# Nanobody mutations at a helix and strand surface of BolA

The nanobody covers a helix, the loop that follows it and a neighbouring strand on BolA, a cell division protein from Gammaproteobacteria. All structures and effects described here are computed predictions, not measurements.

Target sequence: MMHNTKRIDLIRQKLQNALNPTLLEIADESYLHKGHIGAKSGAGHFALTITASQLNNLSKVAAHQLIYSALADMIPTEIHALKIKIQS

Starting nanobody: QWQLVESGGGLVQAGGSLRLSCTASGFTFSDYFMGWYRQTAGNEREWVAFIFILGTTNYADSVKGRFTISRDNAKNTVYLQMNSLKPEDTAVYYCAAAELEYISFSWGQGTPVTVSS

Folding the sequences together gives this model.
């Protein structure tokens, strides 16, 4: 299991390659899940804010599908939970 | 209570086929994207395939052209059709489900698949 800074770098790389975003913010939120059922490691909880032209004219479902497709090989090993905010 | 139950695993010879099923209960199945993962002893779970709410599919490179994921929302069931099986496909296969805006996968118990040479 790789270090969280390396996970953030890999998430950024995959989303940049797939979507070429104009805004991409990735935060490690593992500390916010202390005491959460099933969150014993605390690793792999991320919050994502993204703006990309490919997402602008998609339905909410289709936009989320593009993001998840780009990150599929990191789940659940590197990404245990992911919160997504799409900004237009 | 939220539940996923995998079935259809077993022993099959290389070159053979199996169809896995995963039946969901306790939630609105059509609102979730679904996936299959697999795990060999001593290793972490490996992604195999996703099927999204709108029916779009995505596959790991190692299974493209051989595996097909599908869903039947009326039966609350996702399937994995596995063709041209190889010994390297031997694993416990897990069904997974996640909500659209917050990925925190819920998992089934797994169904073992053994592909003999």
């Amino acid at each position: 299991m790789m270090h969280n800074t390396k996970r953030i770098d890999l998430i950024r790389q995959k989303l940049q390659n797939a979507l070429n975003p104009t805004l991409l913010e990735i935060a490690d939120e593992s500390y916010l899940h202390k005491g959460h059922i099933g969150a014993k490691s605390g690793a792999g909880h991320f919050a994502l804010t993204i703006t990309a032209s490919q997402l602008n004219n998609l339905s909410k479902v289709a936009a989320h599908q593009l993001i998840y497709s780009a990150l599929a090989d990191m789940i659940p090993t590197e990404i245990h939970a992911l919160k997504i905010k799409i900004q237009s | 209570q939220w539940q996923l139950v995998e079935s259809g695993g077993g022993l099959v010879q290389a070159g053979g086929s199996l169809r896995l099923s995963c039946t969901a209960s306790g939630f609105t199945f059509s609102d979730y994207f679904m996936g299959w993962y697999r795990q060999t002893a001593g290793n972490e779970r490996e992604w195999v395939a996703f099927i999204f709410i709108l029916g779009t599919t995505n596959y790991a490179d190692s299974v493209k052209g051989r595996f097909t994921i599908s869903r039947d929302n009326a039966k609350n069931t996702v399937y994995l059709q596995m063709n041209s099986l190889k010994p390297e496909d031997t694993a416990v296969y897990y069904c997974a489900a996640a909500e659209l805006e917050y990925i925190s996968f819920s998992w089934g118990q797994g169904t073992p698949v053994t592909v003999s040479s």

Numbering runs sequentially along each chain. Initially, CDR1 and CDR2 lie against the target helix, framework residues cover the loop, and CDR3 reaches from the helix to the strand, forming backbone hydrogen bonds with target L82 and I84.

## 1. Positions 50, 101 and 104

Relative to the starting design, combining F to G at position 50, E to N at position 101 and S to G at position 104 weakens the predicted association. Originally, binder F50 rests on target A72, binder E101 forms a salt bridge with target K60, and binder S104 grazes the target. The mutant cannot be placed reliably; lost packing, lost charge and added flexibility could all contribute.

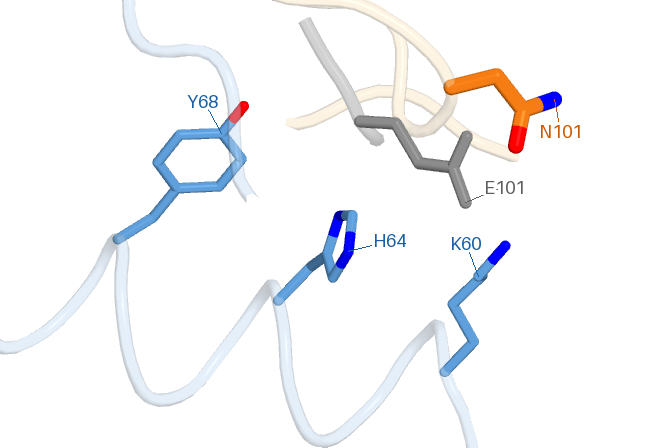
E to N at position 101 near target K60, H64 and Y68, with the old side chain gray, the new one orange and target residues blue. In every panel, a dashed line is a polar contact in that particular model; some don't hold up in repeat predictions, and the text doesn't count them.

## 2. Position 105

F to L at position 105: predicted binding holds steady versus the running best. In CDR3, leucine keeps the ring's contact with target I75 and adds P76, while binder E44 leaves target T77. A smaller hydrophobic side chain apparently suffices, but the starting design remains the running best.

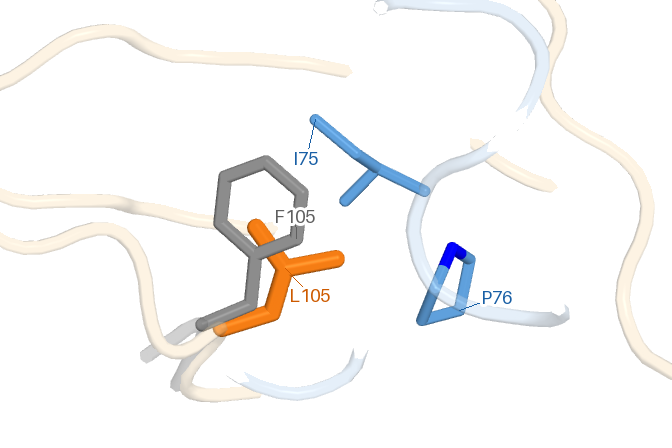
F to L at position 105 beside target I75 and P76.

## 3. Positions 54, 56 and 105

With L to D at position 54, T to G at position 56 and F to L at position 105, binding is likely to be far better. In CDR2, binder D54 still meets target V61 but loses leucine's contact with A62 and the backbone hydrogen bond to Q65. Position 56 still grazes target Q65, position 105 stays on target I75, and binder F52 gains target V61.

Since the mutation at 105 is neutral alone, the CDR2 pair probably contributes, perhaps by letting the loop settle differently. All three mutations are carried forward.

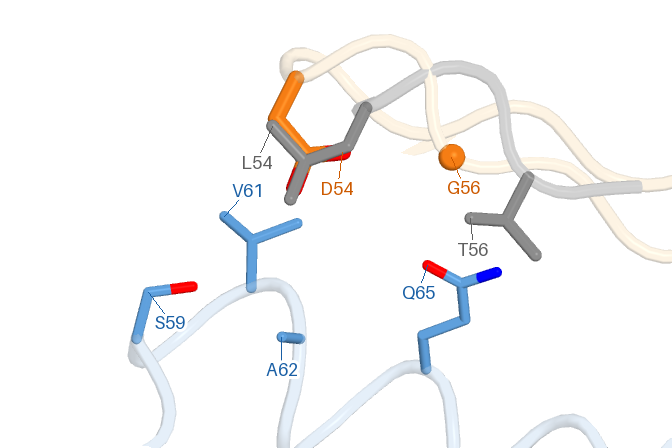
L to D at position 54 and T to G at position 56 near target V61, A62 and Q65.

## 4. Position 105

L to N at position 105 makes predicted binding much weaker. Leucine rests against target I75, whereas the mutant has no dependable modelled placement. Asparagine is similar in size but polar, which suggests that this contact needs hydrophobic character.

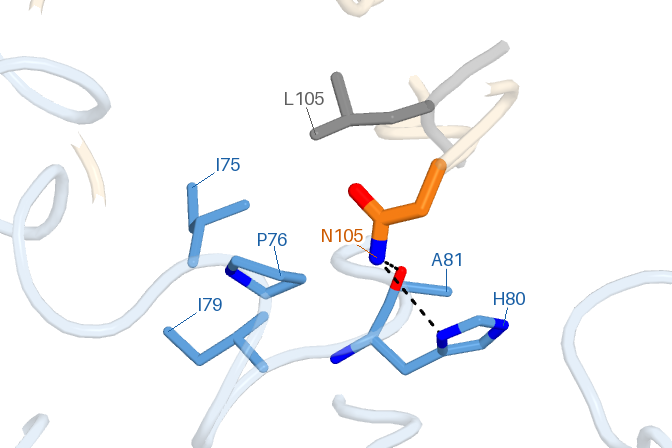
L to N at position 105 near target I75, P76 and I79.

## 5. Positions 50, 52 and 105

Relative to the running best, combining F to M at position 50, F to Y at position 52 and L to I at position 105 greatly weakens the predicted association. Beforehand, binder F50 covers target Y68 and A72, binder F52 covers target V61, Q65 and Y68, and binder L105 meets target I75. These contacts may be sensitive to shape, but the mutant complex is too uncertain to show which suffers.

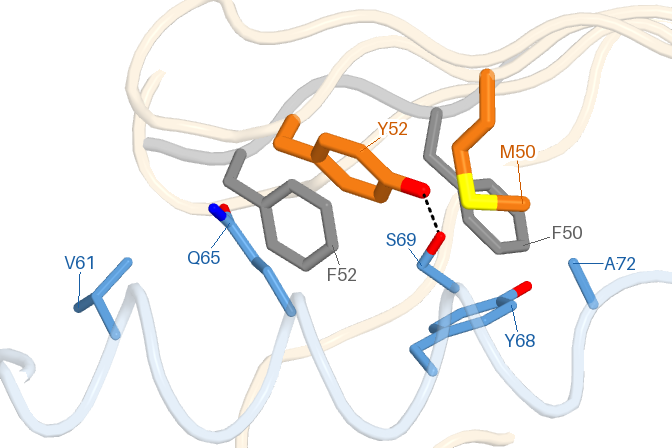
F to Y at position 52 and F to M at position 50 near target V61, Q65, Y68 and A72.

## 6. Positions 54, 56 and 102

D to E at position 54, G to S at position 56 and Y to R at position 102: predicted binding deteriorates sharply versus the running best. The mutations enlarge two CDR2 residues near target V61 and Q65 and remove a CDR3 ring from target A81 and K83. Arginine might repel that lysine, although the new contacts are unresolved and no mutation is isolated.

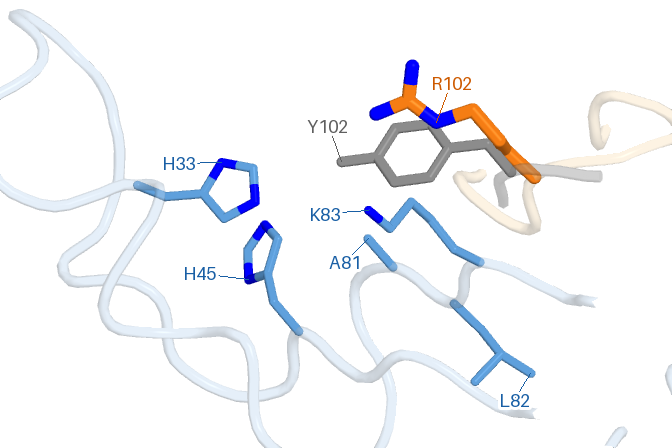
Y to R at position 102 near target A81, L82 and K83.

## 7. Position 101

If E is changed to L at position 101, binding is likely to be far poorer. The glutamate lies against target K60 and H64, pairs with the lysine's charge and shares a backbone hydrogen bond with target I84. No credible arrangement emerges with leucine, plausibly because it cannot form the salt bridge.

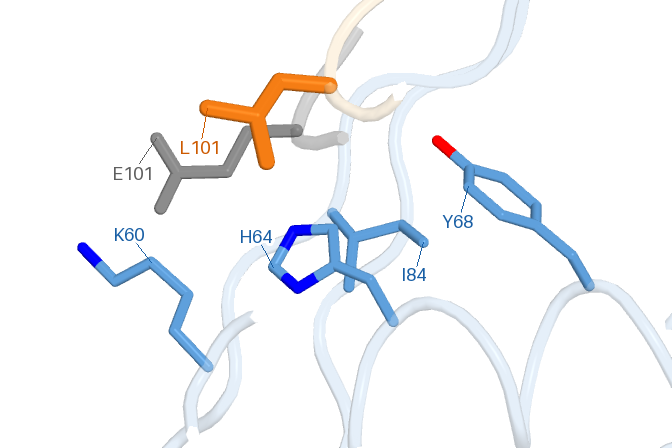
E to L at position 101 near target K60, H64 and I84.

## 8. Position 54

D to Y at position 54 makes modelled binding much weaker. Aspartate sits against target V61 near the start of the helix, while the mutant's placement is uncertain. A bulky ring may fit poorly here or disturb the CDR2 loop.

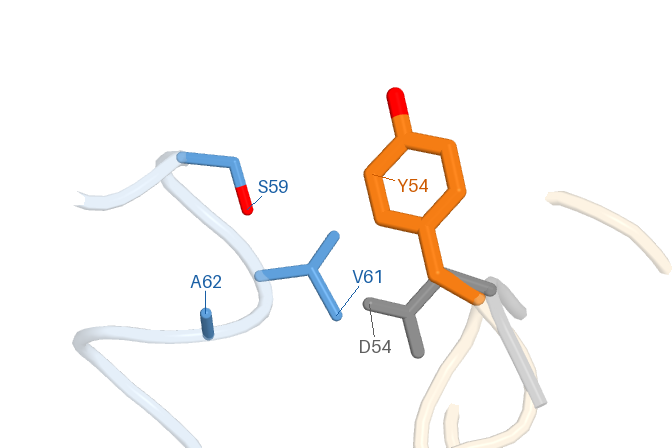
D to Y at position 54, laid onto the earlier design's pose, near target S59, V61 and A62.

## 9. Positions 33, 101 and 105

Relative to the running best, combining F to M at position 33, E to D at position 101 and L to N at position 105 greatly weakens the computed association. The original residues meet target Y68, K60 and I75, respectively; their replacements cannot be located with confidence. Asparagine at 105 is already damaging alone, so the costs of the methionine and the shorter acid remain unknown.

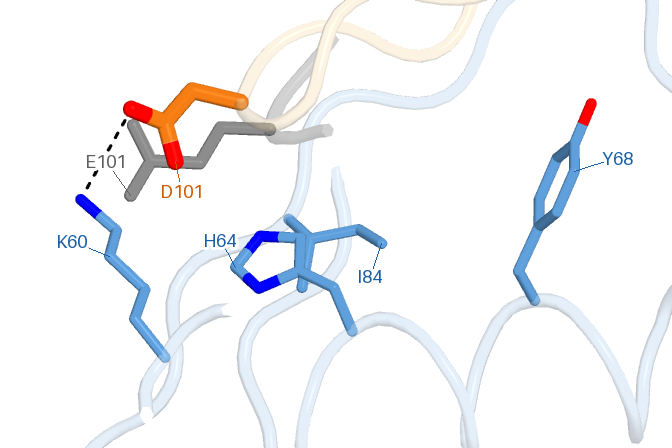
E to D at position 101 near target K60, H64 and I84.

## 10. Position 56

G to S at position 56: predicted binding deteriorates sharply versus the running best. Glycine only brushes target Q65, whereas serine hydrogen bonds to it, and binder L105 gains target P76. These added contacts do not explain the decline. Glycine may permit a backbone conformation that is costly for other residues.

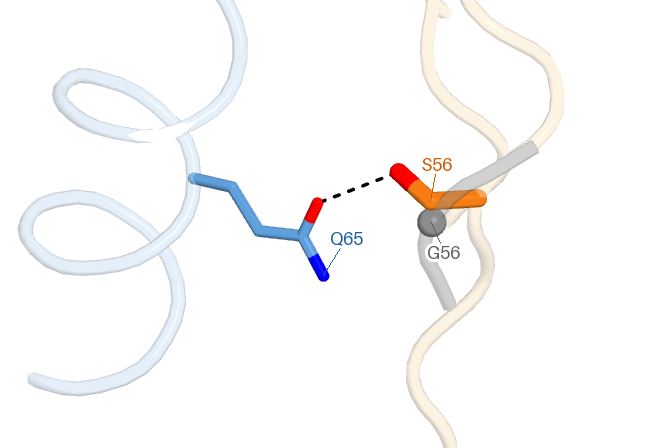
G to S at position 56 beside target Q65.

## 11. Position 56

If G is changed to R at position 56, binding is likely to be far poorer. A long, charged side chain replaces a minimal contact with target Q65, and the complex becomes poorly defined. As with serine, the result suggests that CDR2 benefits from glycine's small size or backbone freedom.

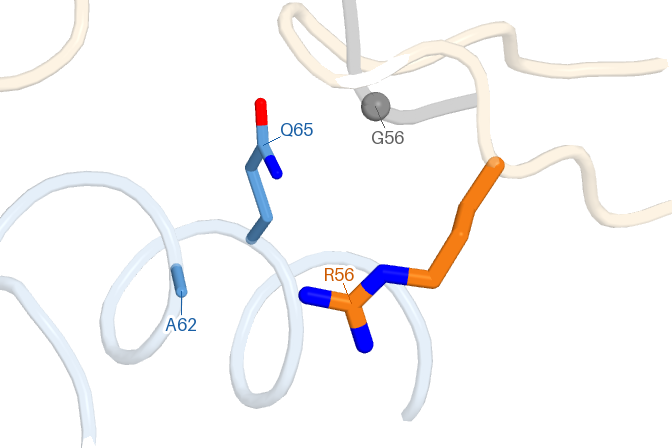
G to R at position 56 near target A62 and Q65.

## 12. Positions 101, 102 and 104

Together, E to L at position 101, Y to D at position 102 and S to T at position 104 make predicted binding much weaker. CDR3 loses the acid facing target K60 and the ring on target A81 and K83, and gains bulk near target H80. No trustworthy complex results. Leucine at 101 could account for this alone, leaving the other two mutations unjudged.

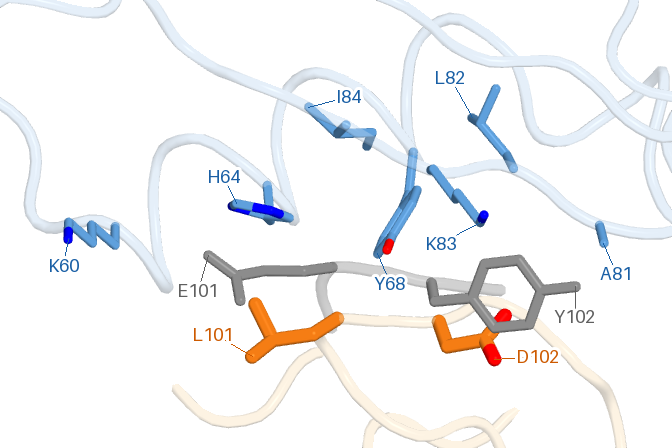
E to L at position 101 and Y to D at position 102 near target K60, H64, A81 and K83.

## 13. Position 104

Relative to the running best, S to D at position 104 strengthens the predicted association. Serine scarcely reaches target H80 and A81, whereas aspartate settles against A81. This closer contact may steady CDR3 at the start of the target strand. The mutation is carried forward.

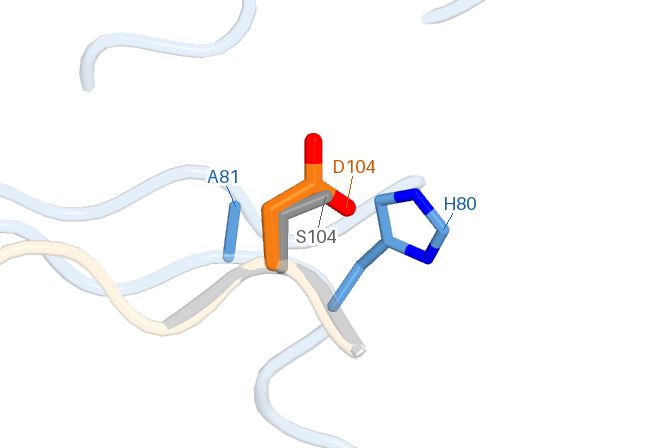
S to D at position 104 beside target H80 and A81.

## 14. Position 104

D to G at position 104: computed binding deteriorates sharply versus the running best. Packing against target A81 fades to a glancing contact. Binder Y37 also loses its hydrogen bond to the backbone of target I75, and binder N58 leaves target Q65, suggesting that the aspartate helps seat the wider interface.

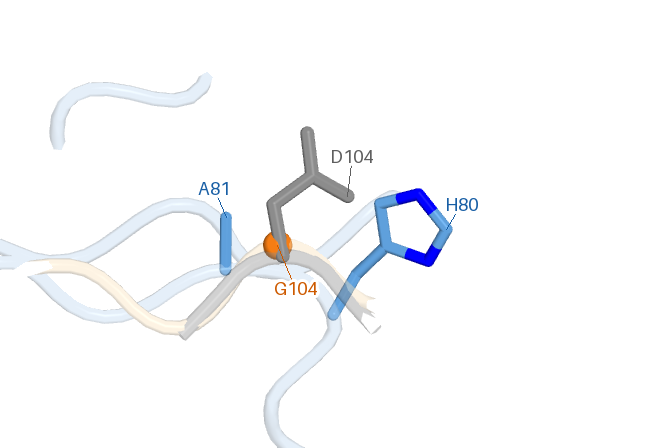
D to G at position 104 beside target H80 and A81.

## 15. Position 100

If L is changed to W at position 100, binding is likely to be far poorer. In CDR3, tryptophan retains leucine's contacts with target K60, V61 and H64 and the backbone hydrogen bond to Y68. However, binder D31 loses a salt bridge with target K60, and binder F52 and D54 leave target V61. The large ring probably displaces its neighbours from the helix.

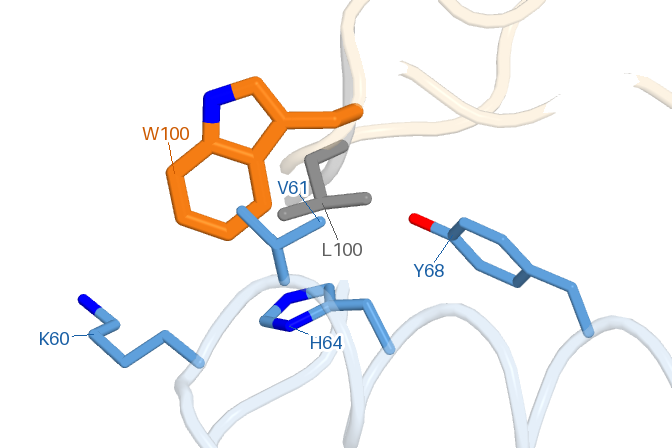
L to W at position 100 near target K60, V61, H64 and Y68.

## 16. Position 53

I to L at position 53 makes predicted binding stronger. Both versions of this CDR2 residue rest on target V61, and binder D31 loses its salt bridge with target K60, so the contacts offer no clear explanation. Leucine's different branching may suit the loop better. The mutation is carried forward.

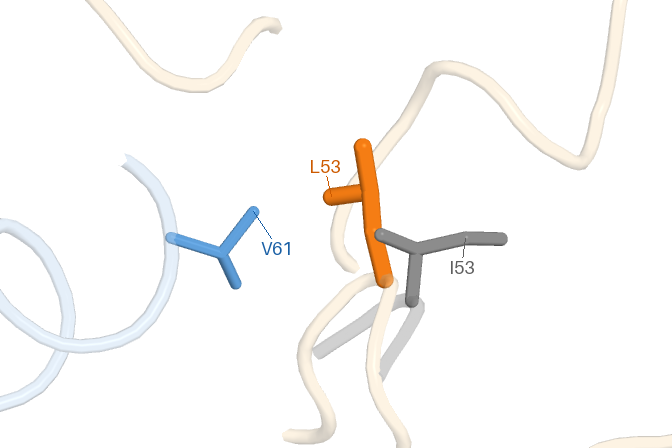
I to L at position 53 beside target V61.

## 17. Position 33

Relative to the running best, F to V at position 33 strengthens the modelled association. The smaller CDR1 residue keeps its contact with target Y68. Binder E99 gains a backbone hydrogen bond to that tyrosine and binder I103 reaches target I84, although binder F50 leaves target A72. Removing bulk may let CDR3 sit closer. The mutation is carried forward.

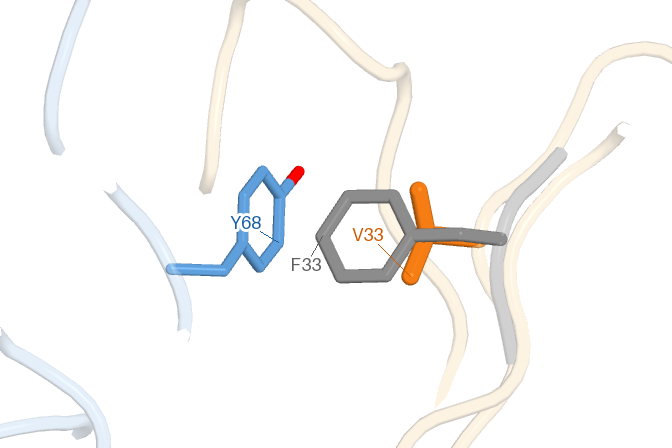
F to V at position 33 beside target Y68.

## 18. Positions 33, 54 and 56

V to Q at position 33, D to L at position 54 and G to S at position 56: predicted binding deteriorates sharply versus the running best. Glutamine loses valine's steady contact with target Y68, leucine stays on target V61, and serine again hydrogen bonds to target Q65. Binder Y37 shifts from target I75 to Y68, binder R45 gains a backbone hydrogen bond to target T77, and binder T57 loses one to target Q65. Serine at 56 is harmful alone, so the other mutations' contributions are uncertain.

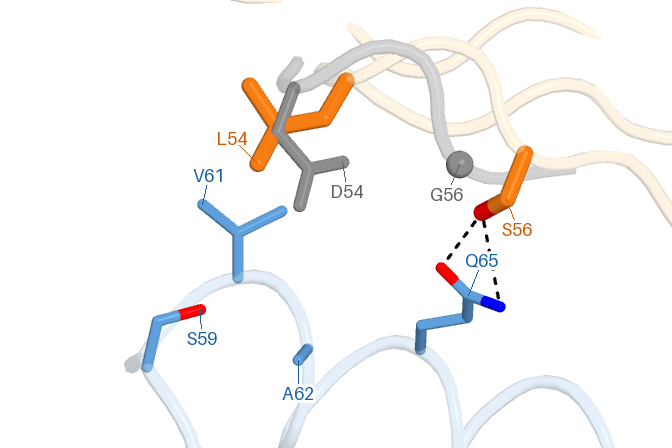
D to L at position 54 and G to S at position 56 near target V61, A62 and Q65.

## The resulting design and the target's preferences

Mutant 17 is the best overall, with far better predicted binding than the start. Its mutations leave the binder with V33, L53, D54, G56, D104 and L105.

Final nanobody: QWQLVESGGGLVQAGGSLRLSCTASGFTFSDYVMGWYRQTAGNEREWVAFIFLDGGTNYADSVKGRFTISRDNAKNTVYLQMNSLKPEDTAVYYCAAAELEYIDLSWGQGTPVTVSS

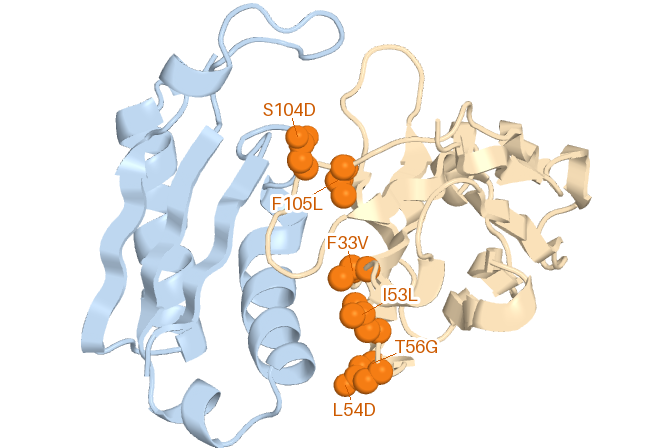
The final complex, with the target pale blue, the binder pale orange and side chains that differ from the start as orange spheres.

The predictions favor a CDR3 whose backbone pairs with target L82 and I84 through binder I103 and E101. Its preferred side chains are leucine at 100 against the helix, glutamate at 101 facing target K60, aspartate at 104 on target A81, and leucine or phenylalanine at 105 on target I75.

Along the helix, they favor a compact hydrophobic valine at 33 on target Y68, leucine at 53 and aspartate at 54 around target V61, and glycine at 56. Binder F50, F52 and Y102 supply aromatic packing, although none is mutated alone. Framework residues Y37, E44, W47 and W107 cover the end of the target helix and its loop and remain untested.

The predictions argue against bulky rings at binder positions 54 and 100, a side chain at 56, loss of the acid at 101, glycine at 104 and a polar residue at 105. They favor side chains that preserve the fit of their neighbours, since an added hydrogen bond or a larger hydrophobic group does not by itself improve predicted binding.